Biochemist: The target is the cystatin-like cysteine protease inhibitor EPIC2B, from Peronosporaceae.

Its sequence is: MSFLRPTLALLAVTALVTTSAQLNGYSKKEVTPEDTELLQKAQSNVSAYNSDVTSRICYLKVDSLETQVVSGENYKFHVSGCSVNSDKELGGCANQNCESSKYDIVIYSQSWTNTLKVTSITPAN

The starting antibody Fv, numbered sequentially along each chain, is: VH: QVQLVQSGAEVKKPGSSVKVSCKASGYSIINYDPHWVRQAPGQGLEWIGVIIAVIDEPAYNQKFKGRATITADKSTSTAYMELSSLRSEDTAVYYCARSPSEREKAAHGLDVWGQGTLVTVSS VL: QIQLTQSPSSLSASVGDRVTITCSASSSVSYMYWYQQKPGKAPKAWIYKTSNLISGVPSRFSGSGSGTDYTLTISSLQPEDFATYYCQQYSDSTWTFGGGTKVEIK

Backbone model:
Amino acid sequence: MSFLRPTLALLAVTALVTTSAQLNGYSKKEVTPEDTELLQKAQSNVSAYNSDVTSRICYLKVDSLETQVVSGENYKFHVSGCSVNSDKELGGCANQNCESSKYDIVIYSQSWTNTLKVTSITPAN
Amino acid sequence: QVQLVQSGAEVKKPGSSVKVSCKASGYSIINYDPHWVRQAPGQGLEWIGVIIAVIDEPAYNQKFKGRATITADKSTSTAYMELSSLRSEDTAVYYCARSPSEREKAAHGLDVWGQGTLVTVSS
Amino acid sequence: QIQLTQSPSSLSASVGDRVTITCSASSSVSYMYWYQQKPGKAPKAWIYKTSNLISGVPSRFSGSGSGTDYTLTISSLQPEDFATYYCQQYSDSTWTFGGGTKVEIK
Repeated sequence: MSFLRPTLALLAVTALVTTSAQLNGYSKKEVTPEDTELLQKAQSNVSAYNSDVTSRICYLKVDSLETQVVSGENYKFHVSGCSVNSDKELGGCANQNCESSKYDIVIYSQSWTNTLKVTSITPAN
Repeated sequence: QVQLVQSGAEVKKPGSSVKVSCKASGYSIINYDPHWVRQAPGQGLEWIGVIIAVIDEPAYNQKFKGRATITADKSTSTAYMELSSLRSEDTAVYYCARSPSEREKAAHGLDVWGQGTLVTVSS
Repeated sequence: QIQLTQSPSSLSASVGDRVTITCSASSSVSYMYWYQQKPGKAPKAWIYKTSNLISGVPSRFSGSGSGTDYTLTISSLQPEDFATYYCQQYSDSTWTFGGGTKVEIK
């Protein structure tokens, strides 16, 4: 039916709106050395963690990065990393052969207040 | 459009507390940090502090640490400033204002101001 | 904490005059911000990052400076420009305002 082609176009528009709505808060960003320095500074320092963030991981690699403009900036790092038992093991993994999983690390940064906080660490797919 | 609307004037006795509200319309306070600034009669502007509402983290002018408490309610897009142990010197107009996001050209200015709230402290 | 000293504290000038207000910082700052306040009203953002006019600010206003010394200039004073003007800077930990300059029209 000729309406199926316009309906598919409407579904594509709906899918783009859904994708755009889910990405309106976050945008993909190419990872720079400055971004990995921010990740290391925050994620390796338990003092930067919000009190409700209890996951402890080390990261093997940064798979991708998304950022969201708020009053400062939210950085969502998609990482491959491993669970650790000690705050000394935070940051880049010393054991490169650990059994890895996917994690999302969210870091809030506002440079003018010197604010850097790890606000969540969650398992991902 | 974009505006900040503050609660009404208050008359307080020395030693009491006051809590002033500031409701943001046309934007969310997670995108623009609320600041508090006061002005005593015939005097200049004095910065009290700010709240990073997105992470619920206040920062204060050292002069007001221990007496000022700045909070935010993200669901109503409303900031609050509470000042305790009031003295006659605290008689002032209290303004809320917002700073643009760090990524904006006008960052570190106060681009939108509330109408002000007169707090009078007298015995 | 950086102190901002404005000069003069007040002035009277005629319509059409060129008016210059100075703001001196106790140590070097990167940018200066300016606000206009009319009696009984909240301050309004006027100039951001030293020299940039807020949208709607008349082009007779300008800002300049660097380091410790900053100026706001009105090239041809108008009756609606009578107000108090404040400079402001931010630092890593605090925001500070100058003491203000009151501009009165003769």

Structural biologist: Every structure and outcome we discuss is a computational prediction, and none comes from an assay.

Biochemist: What happens with VH Y32Q, S101D and E102A?

Structural biologist: This design ranks higher than the start and becomes the incumbent. In CDR-H3, VH Ser101 hydrogen-bonds to the backbone of target Val70 and Ser71, whereas Asp101 has no lasting contact. VH Glu102 hydrogen-bonds to target Ser71 and Ser111 and lies against Gln110; alanine gives these up and rests against Ser71 and Trp112. VH position 32 only grazes target Ser71 either way. With hydrogen bonds lost, the contacts don't readily explain the gain.

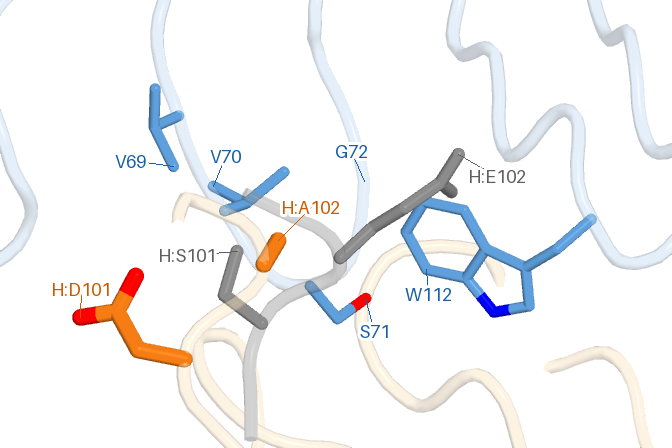
VH E102A and S101D near target Val70, Ser71 and Trp112, with the old binder laid onto the new pose, old side chains gray, new ones orange and target residues blue. Only one of the repeated predictions is pictured each time, with dashes for its possible hydrogen bonds; the discussion ignores those that don't recur across predictions.

Biochemist: How about VH Y27V, N31I and R103N?

Structural biologist: The calculation disfavors them, so the incumbent stays. In CDR-H1, VH Ile31 settles against target Val70, which the asparagine only brushes. But VH Arg103 lies against target Val69, and the shorter asparagine loses that contact. VH position 27 has no stable contact in either form. The loss of the arginine may outweigh the new packing, though the replacements can't be separated.

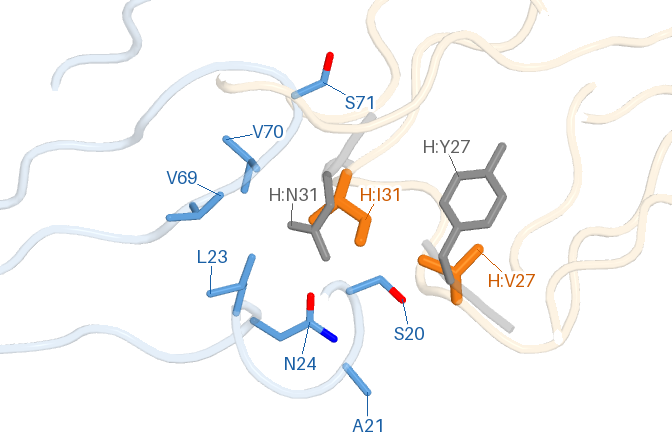
VH N31I and Y27V, with target residues including Leu23, Val69, Val70 and Ser71.

Biochemist: And VH D33Y, I52S and V54M?

Structural biologist: That design ranks far lower and is set aside. In the incumbent, VH Asp33 hydrogen-bonds to target Ser71 and Gln110. From CDR-H2, VH Ile52 covers the target's strand residues Tyr108, Gln110 and Thr115, while VH Val54 meets target Val70 and Tyr108. The variant can't be placed reliably, so its contacts are unknown. Plausibly, tyrosine crowds a polar site and serine removes nonpolar surface.

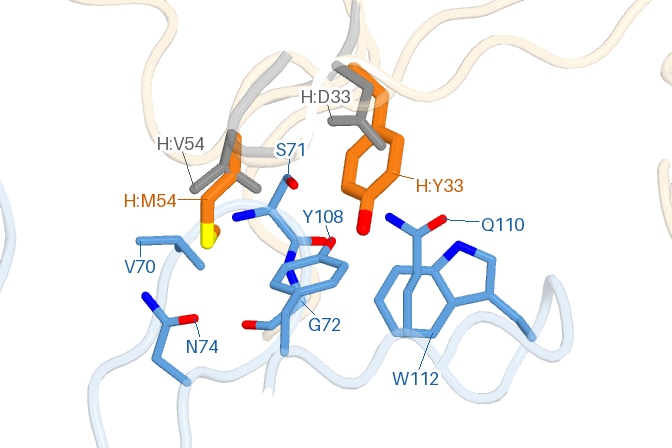
VH V54M and D33Y near target Val70, Ser71, Tyr108 and Gln110, with the variant laid onto the earlier design's pose.

Biochemist: What do VH E57D and A102E do alongside VL S93G?

Structural biologist: The result is superior by the score, and all three carry forward. VH Asp57 keeps the salt bridge to target Lys117 despite its shorter reach. The restored VH Glu102 lies against target Trp112, and VL Gly93 gives up a faint touch on target Thr113. Meanwhile, the unchanged VH Arg103 leaves target Val69, settles against Gly72 and hydrogen-bonds to the backbone of Val70 and Gly72. Arginine is a good donor to a loop's exposed carbonyls, so this rearrangement may underlie the gain.

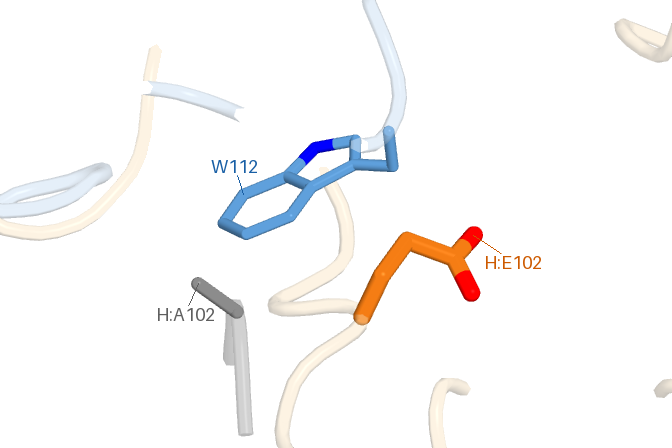
VH A102E beside target Trp112, with the old binder laid onto the new pose.

Biochemist: Where does VH D33Y with R103L land?

Structural biologist: Far below the incumbent, which stands. These replacements remove the VH Asp33 carboxylate that bonds to target Ser71 and Gln110, and the VH Arg103 side chain that bonds to the target backbone from Val70 to Gly72. Leucine's side chain cannot donate hydrogen bonds. Again no trustworthy pose emerges. Both designs containing VH Tyr33 share this fate, which casts suspicion on it without isolating it.

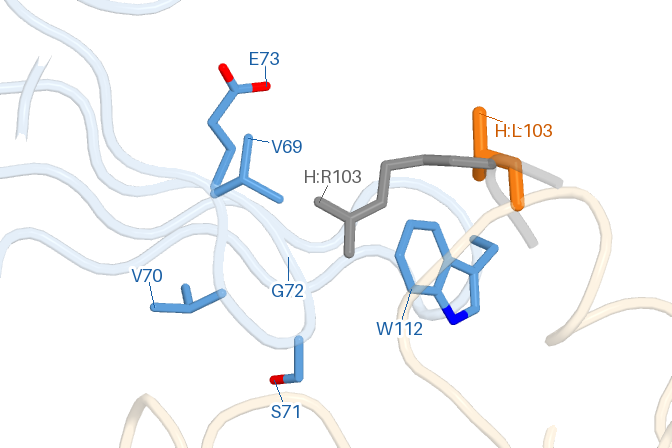
VH R103L near target Val69 through Glu73 and Trp112, with the variant laid onto the earlier design's pose.

Biochemist: What about VH I30L and N31M?

Structural biologist: The calculation favors this pair, making it the new incumbent. VH Leu30 keeps the backbone-to-backbone hydrogen bond with target Ser71, but its side chain meets Leu23 where isoleucine meets Val70. VH Met31 nestles against target Leu23, Val69 and Val70, all of which asparagine merely skims. A long, flexible, nonpolar side chain seems suited to this hydrophobic patch, although either replacement could drive the gain. VH Arg103 also stops packing against target Gly72.

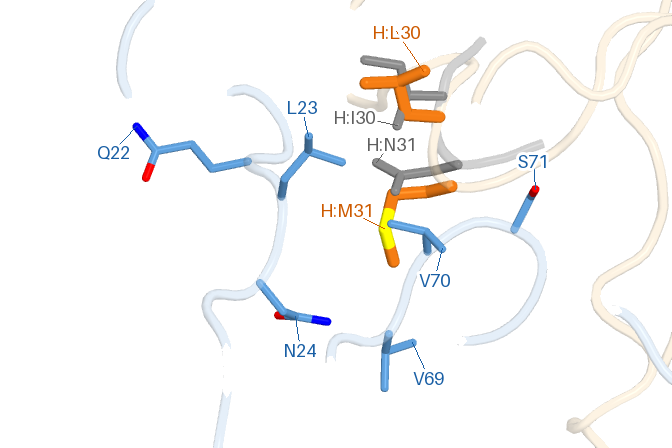
VH N31M and I30L, with target residues including Leu23, Val69, Val70 and Ser71.

Biochemist: How do VH M31N, A107P and H108L fare?

Structural biologist: They rank lower and aren't kept. Back as asparagine, VH residue 31 makes only glancing contact with the target's Leu23, Val69 and Val70 patch, and the pose moves. VH positions 107 and 108 have no persistent target contact before or after. Lost methionine packing is a likely cost, but those replacements could also reshape CDR-H3.

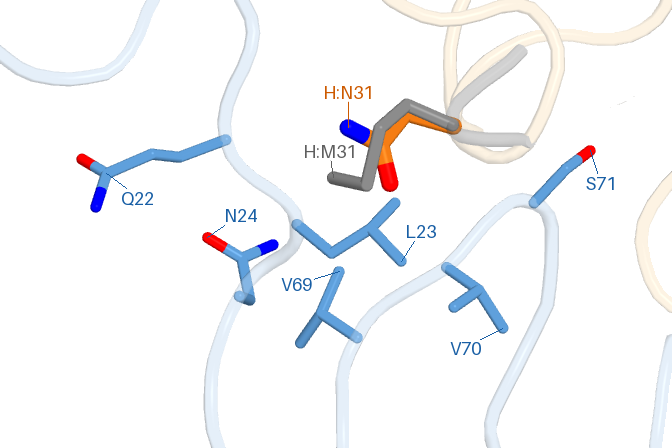
VH M31N near target Leu23, Val69 and Val70, with the old binder laid onto the new pose.

Biochemist: Take VH L30T, M31Q and E102S. What comes out?

Structural biologist: A design far inferior by the score. VH Thr30 and Gln31 both form main-chain hydrogen bonds with target Ser71, but neither packs against the hydrophobic patch. VH Ser102 still touches target Trp112. The binder shifts, and VH Arg103 trades its hydrogen bonds to target Val70 and Gly72 for contact with Val69. The added backbone bond apparently can't compensate for these losses.

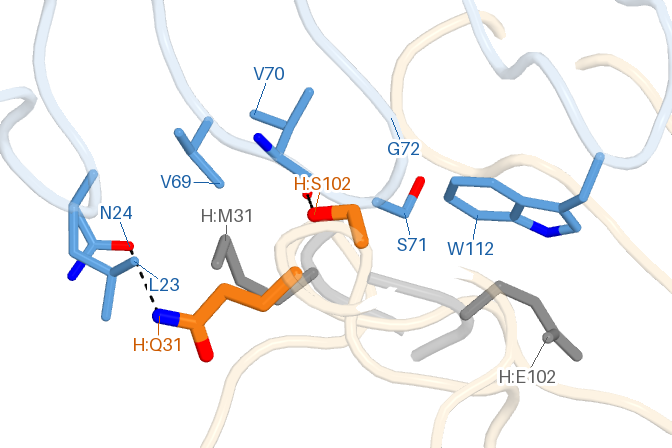
VH M31Q and E102S, with target residues including Leu23, Val70, Ser71 and Trp112.

Biochemist: And VH L30I, Q32F and D57E?

Structural biologist: These are strongly disfavored by the calculation. VH Ile30 meets target Val70 instead of Leu23, and VH Phe32 only grazes target Ser71, as glutamine does. VH Glu57 forms a salt bridge with target Lys117, which the incumbent's Asp57 now scarcely reaches. In the altered pose, VH Asp101 gains contacts with target Gly72 and Trp112, while VH Arg103 pairs with target Glu73 but loses its bond to Val70. The lost contacts may matter, but with so much gained, they don't clearly explain a drop this large.

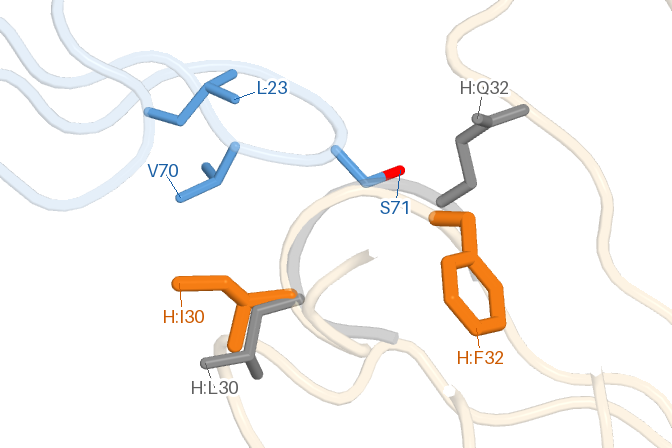
VH L30I and Q32F beside target Leu23, Val70 and Ser71.

Biochemist: What is the outcome for VH M31N with R103Y?

Structural biologist: It ranks far lower than the incumbent. VH Asn31 finds a hydrogen bond to the backbone of target Gln22 but gives up methionine's nonpolar packing. VH Tyr103 holds no stable contact, so arginine's bonds to target Val70 and Gly72 disappear, along with its contact on Trp112. Loosening both CDRs' hold on the same target loop probably accounts for the size of the fall.

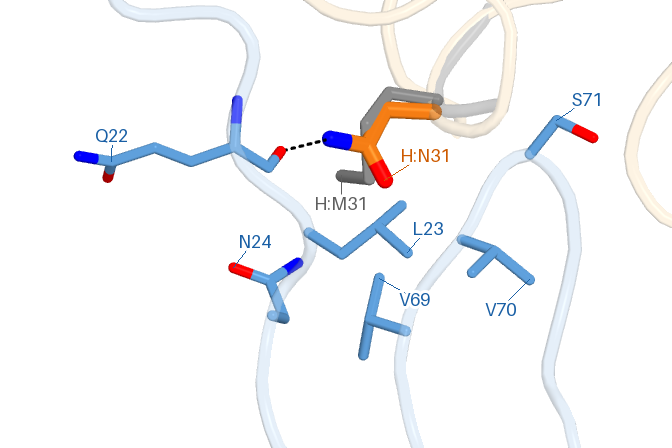
VH M31N, with target Gln22 through Asn24 and Val69 through Ser71.

Biochemist: How does the design with VH G26E, M31T and V54Y compare?

Structural biologist: By the score, it is much inferior. VH Tyr54 keeps valine's contacts with target Val70 and Tyr108, adds packing against Leu23 and Asn74, and hydrogen-bonds to Gln68 and Asn74. However, the short VH Thr31 hardly reaches the patch that methionine covers, and VH position 26 stays out of contact. Losing methionine may dominate, or the tyrosine may carry a cost that its contacts don't reveal.

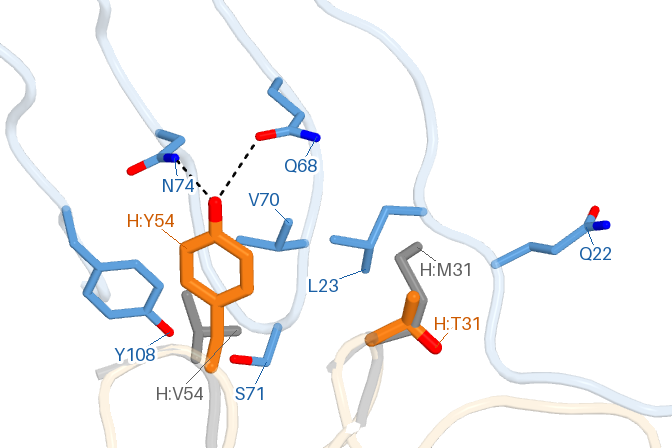
VH V54Y and M31T, with target residues including Leu23, Gln68, Val70, Asn74 and Tyr108.

Biochemist: What of VH R103Y with A107P?

Structural biologist: The pair is disfavored by the calculation. Here VH Tyr103 leans on target Val69, but it reproduces neither arginine's backbone hydrogen bonds nor its contact with Trp112. VH Pro107, like alanine, doesn't engage the target. Aromatic packing looks like a poor substitute for arginine's donors, though proline may contribute too.

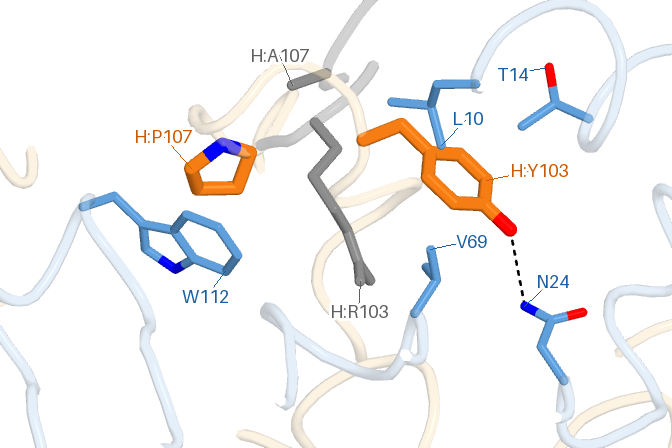
VH R103Y and A107P, with target residues including Asn24, Val69 and Trp112, and the old binder laid onto the new pose.

Biochemist: And VH M31N with A107P?

Structural biologist: This design ranks lower. VH Asn31 again just skims target Leu23, Val69 and Val70, where methionine packs, and VH position 107 makes no lasting contact either way. So the pair is unfavorable even without VH H108L, which accompanies it in the earlier design. The lost packing is the visible explanation, but an indirect effect of proline remains possible.

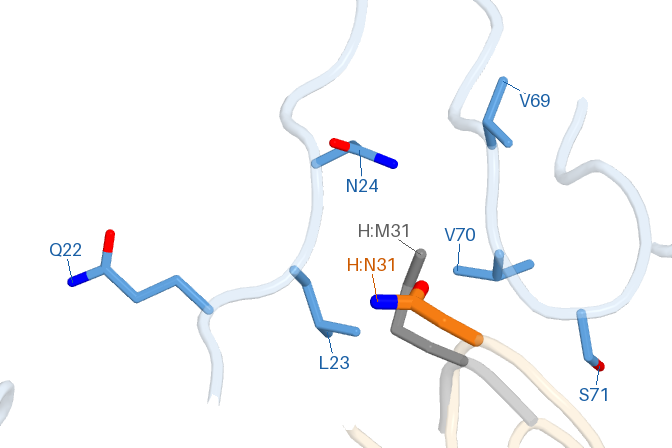
VH M31N beside target residues including Leu23, Asn24, Val69 and Val70.

Biochemist: What happens with VH L30I and K105G?

Structural biologist: The design is inferior by the score, and the incumbent stays. VH Ile30 retains the backbone bond to target Ser71 but loses leucine's contact with Leu23. VH position 105 has no regular target partner in either form. The pose changes, and VH His108 comes against target Trp112. Isoleucine branches closer to the backbone than leucine and may reach the patch less well, while glycine could loosen CDR-H3.

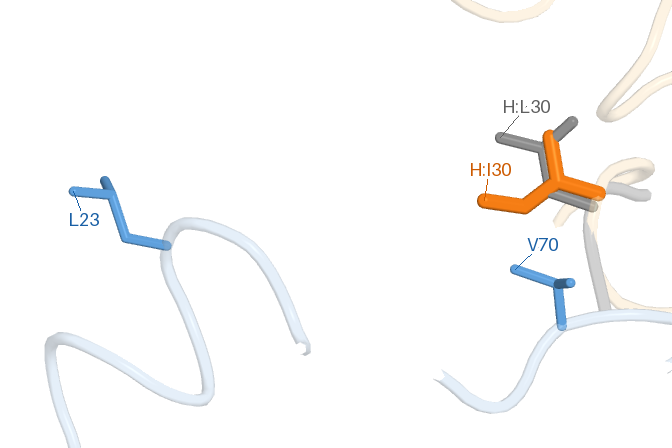
VH L30I beside target Leu23 and Val70.

Biochemist: Which design is best overall?

Structural biologist: The one carrying VH I30L, N31M, Y32Q, E57D and S101D with VL S93G; VH position 102 is back to its original glutamate. It ranks far higher than the start, and its predicted interface is moderately confident.

Its sequence is: VH: QVQLVQSGAEVKKPGSSVKVSCKASGYSILMQDPHWVRQAPGQGLEWIGVIIAVIDDPAYNQKFKGRATITADKSTSTAYMELSSLRSEDTAVYYCARSPDEREKAAHGLDVWGQGTLVTVSS VL: QIQLTQSPSSLSASVGDRVTITCSASSSVSYMYWYQQKPGKAPKAWIYKTSNLISGVPSRFSGSGSGTDYTLTISSLQPEDFATYYCQQYSDGTWTFGGGTKVEIK

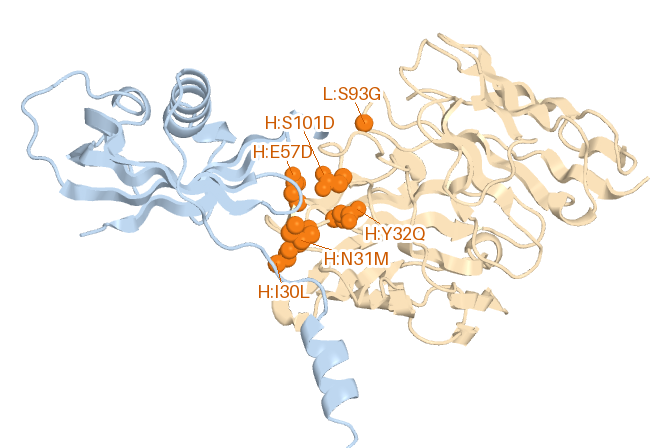
The whole final complex, with the target pale blue, the binder pale orange and side chains that differ from the start as orange spheres.

Biochemist: So what does this target want from a binder?

Structural biologist: The predictions favor hydrogen bonds to the target loop from Val70 to Gly72, surrounded by nonpolar packing. In CDR-H1, that means VH Leu30 and Met31 covering the patch of target Leu23, Val69 and Val70, with the backbone of VH residue 30 bonded to target Ser71. A small acceptor, VH Asp33, serves target Ser71 and Gln110. In CDR-H2, the aliphatic VH Ile52, Val54 and Ile55 gather on target Tyr108. In CDR-H3, VH Arg103 supplies a long donor for the loop's backbone and joins VH Glu102 against target Trp112.

The calculation disfavors designs with tyrosine at VH 33, polar residues in place of VH Met31, isoleucine or threonine in place of VH Leu30, or asparagine, leucine or tyrosine in place of VH Arg103. Because the replacements come in groups, each preference is an inference. Still, extra salt bridges or hydrogen bonds elsewhere don't improve predicted binding in the designs that give up this packing.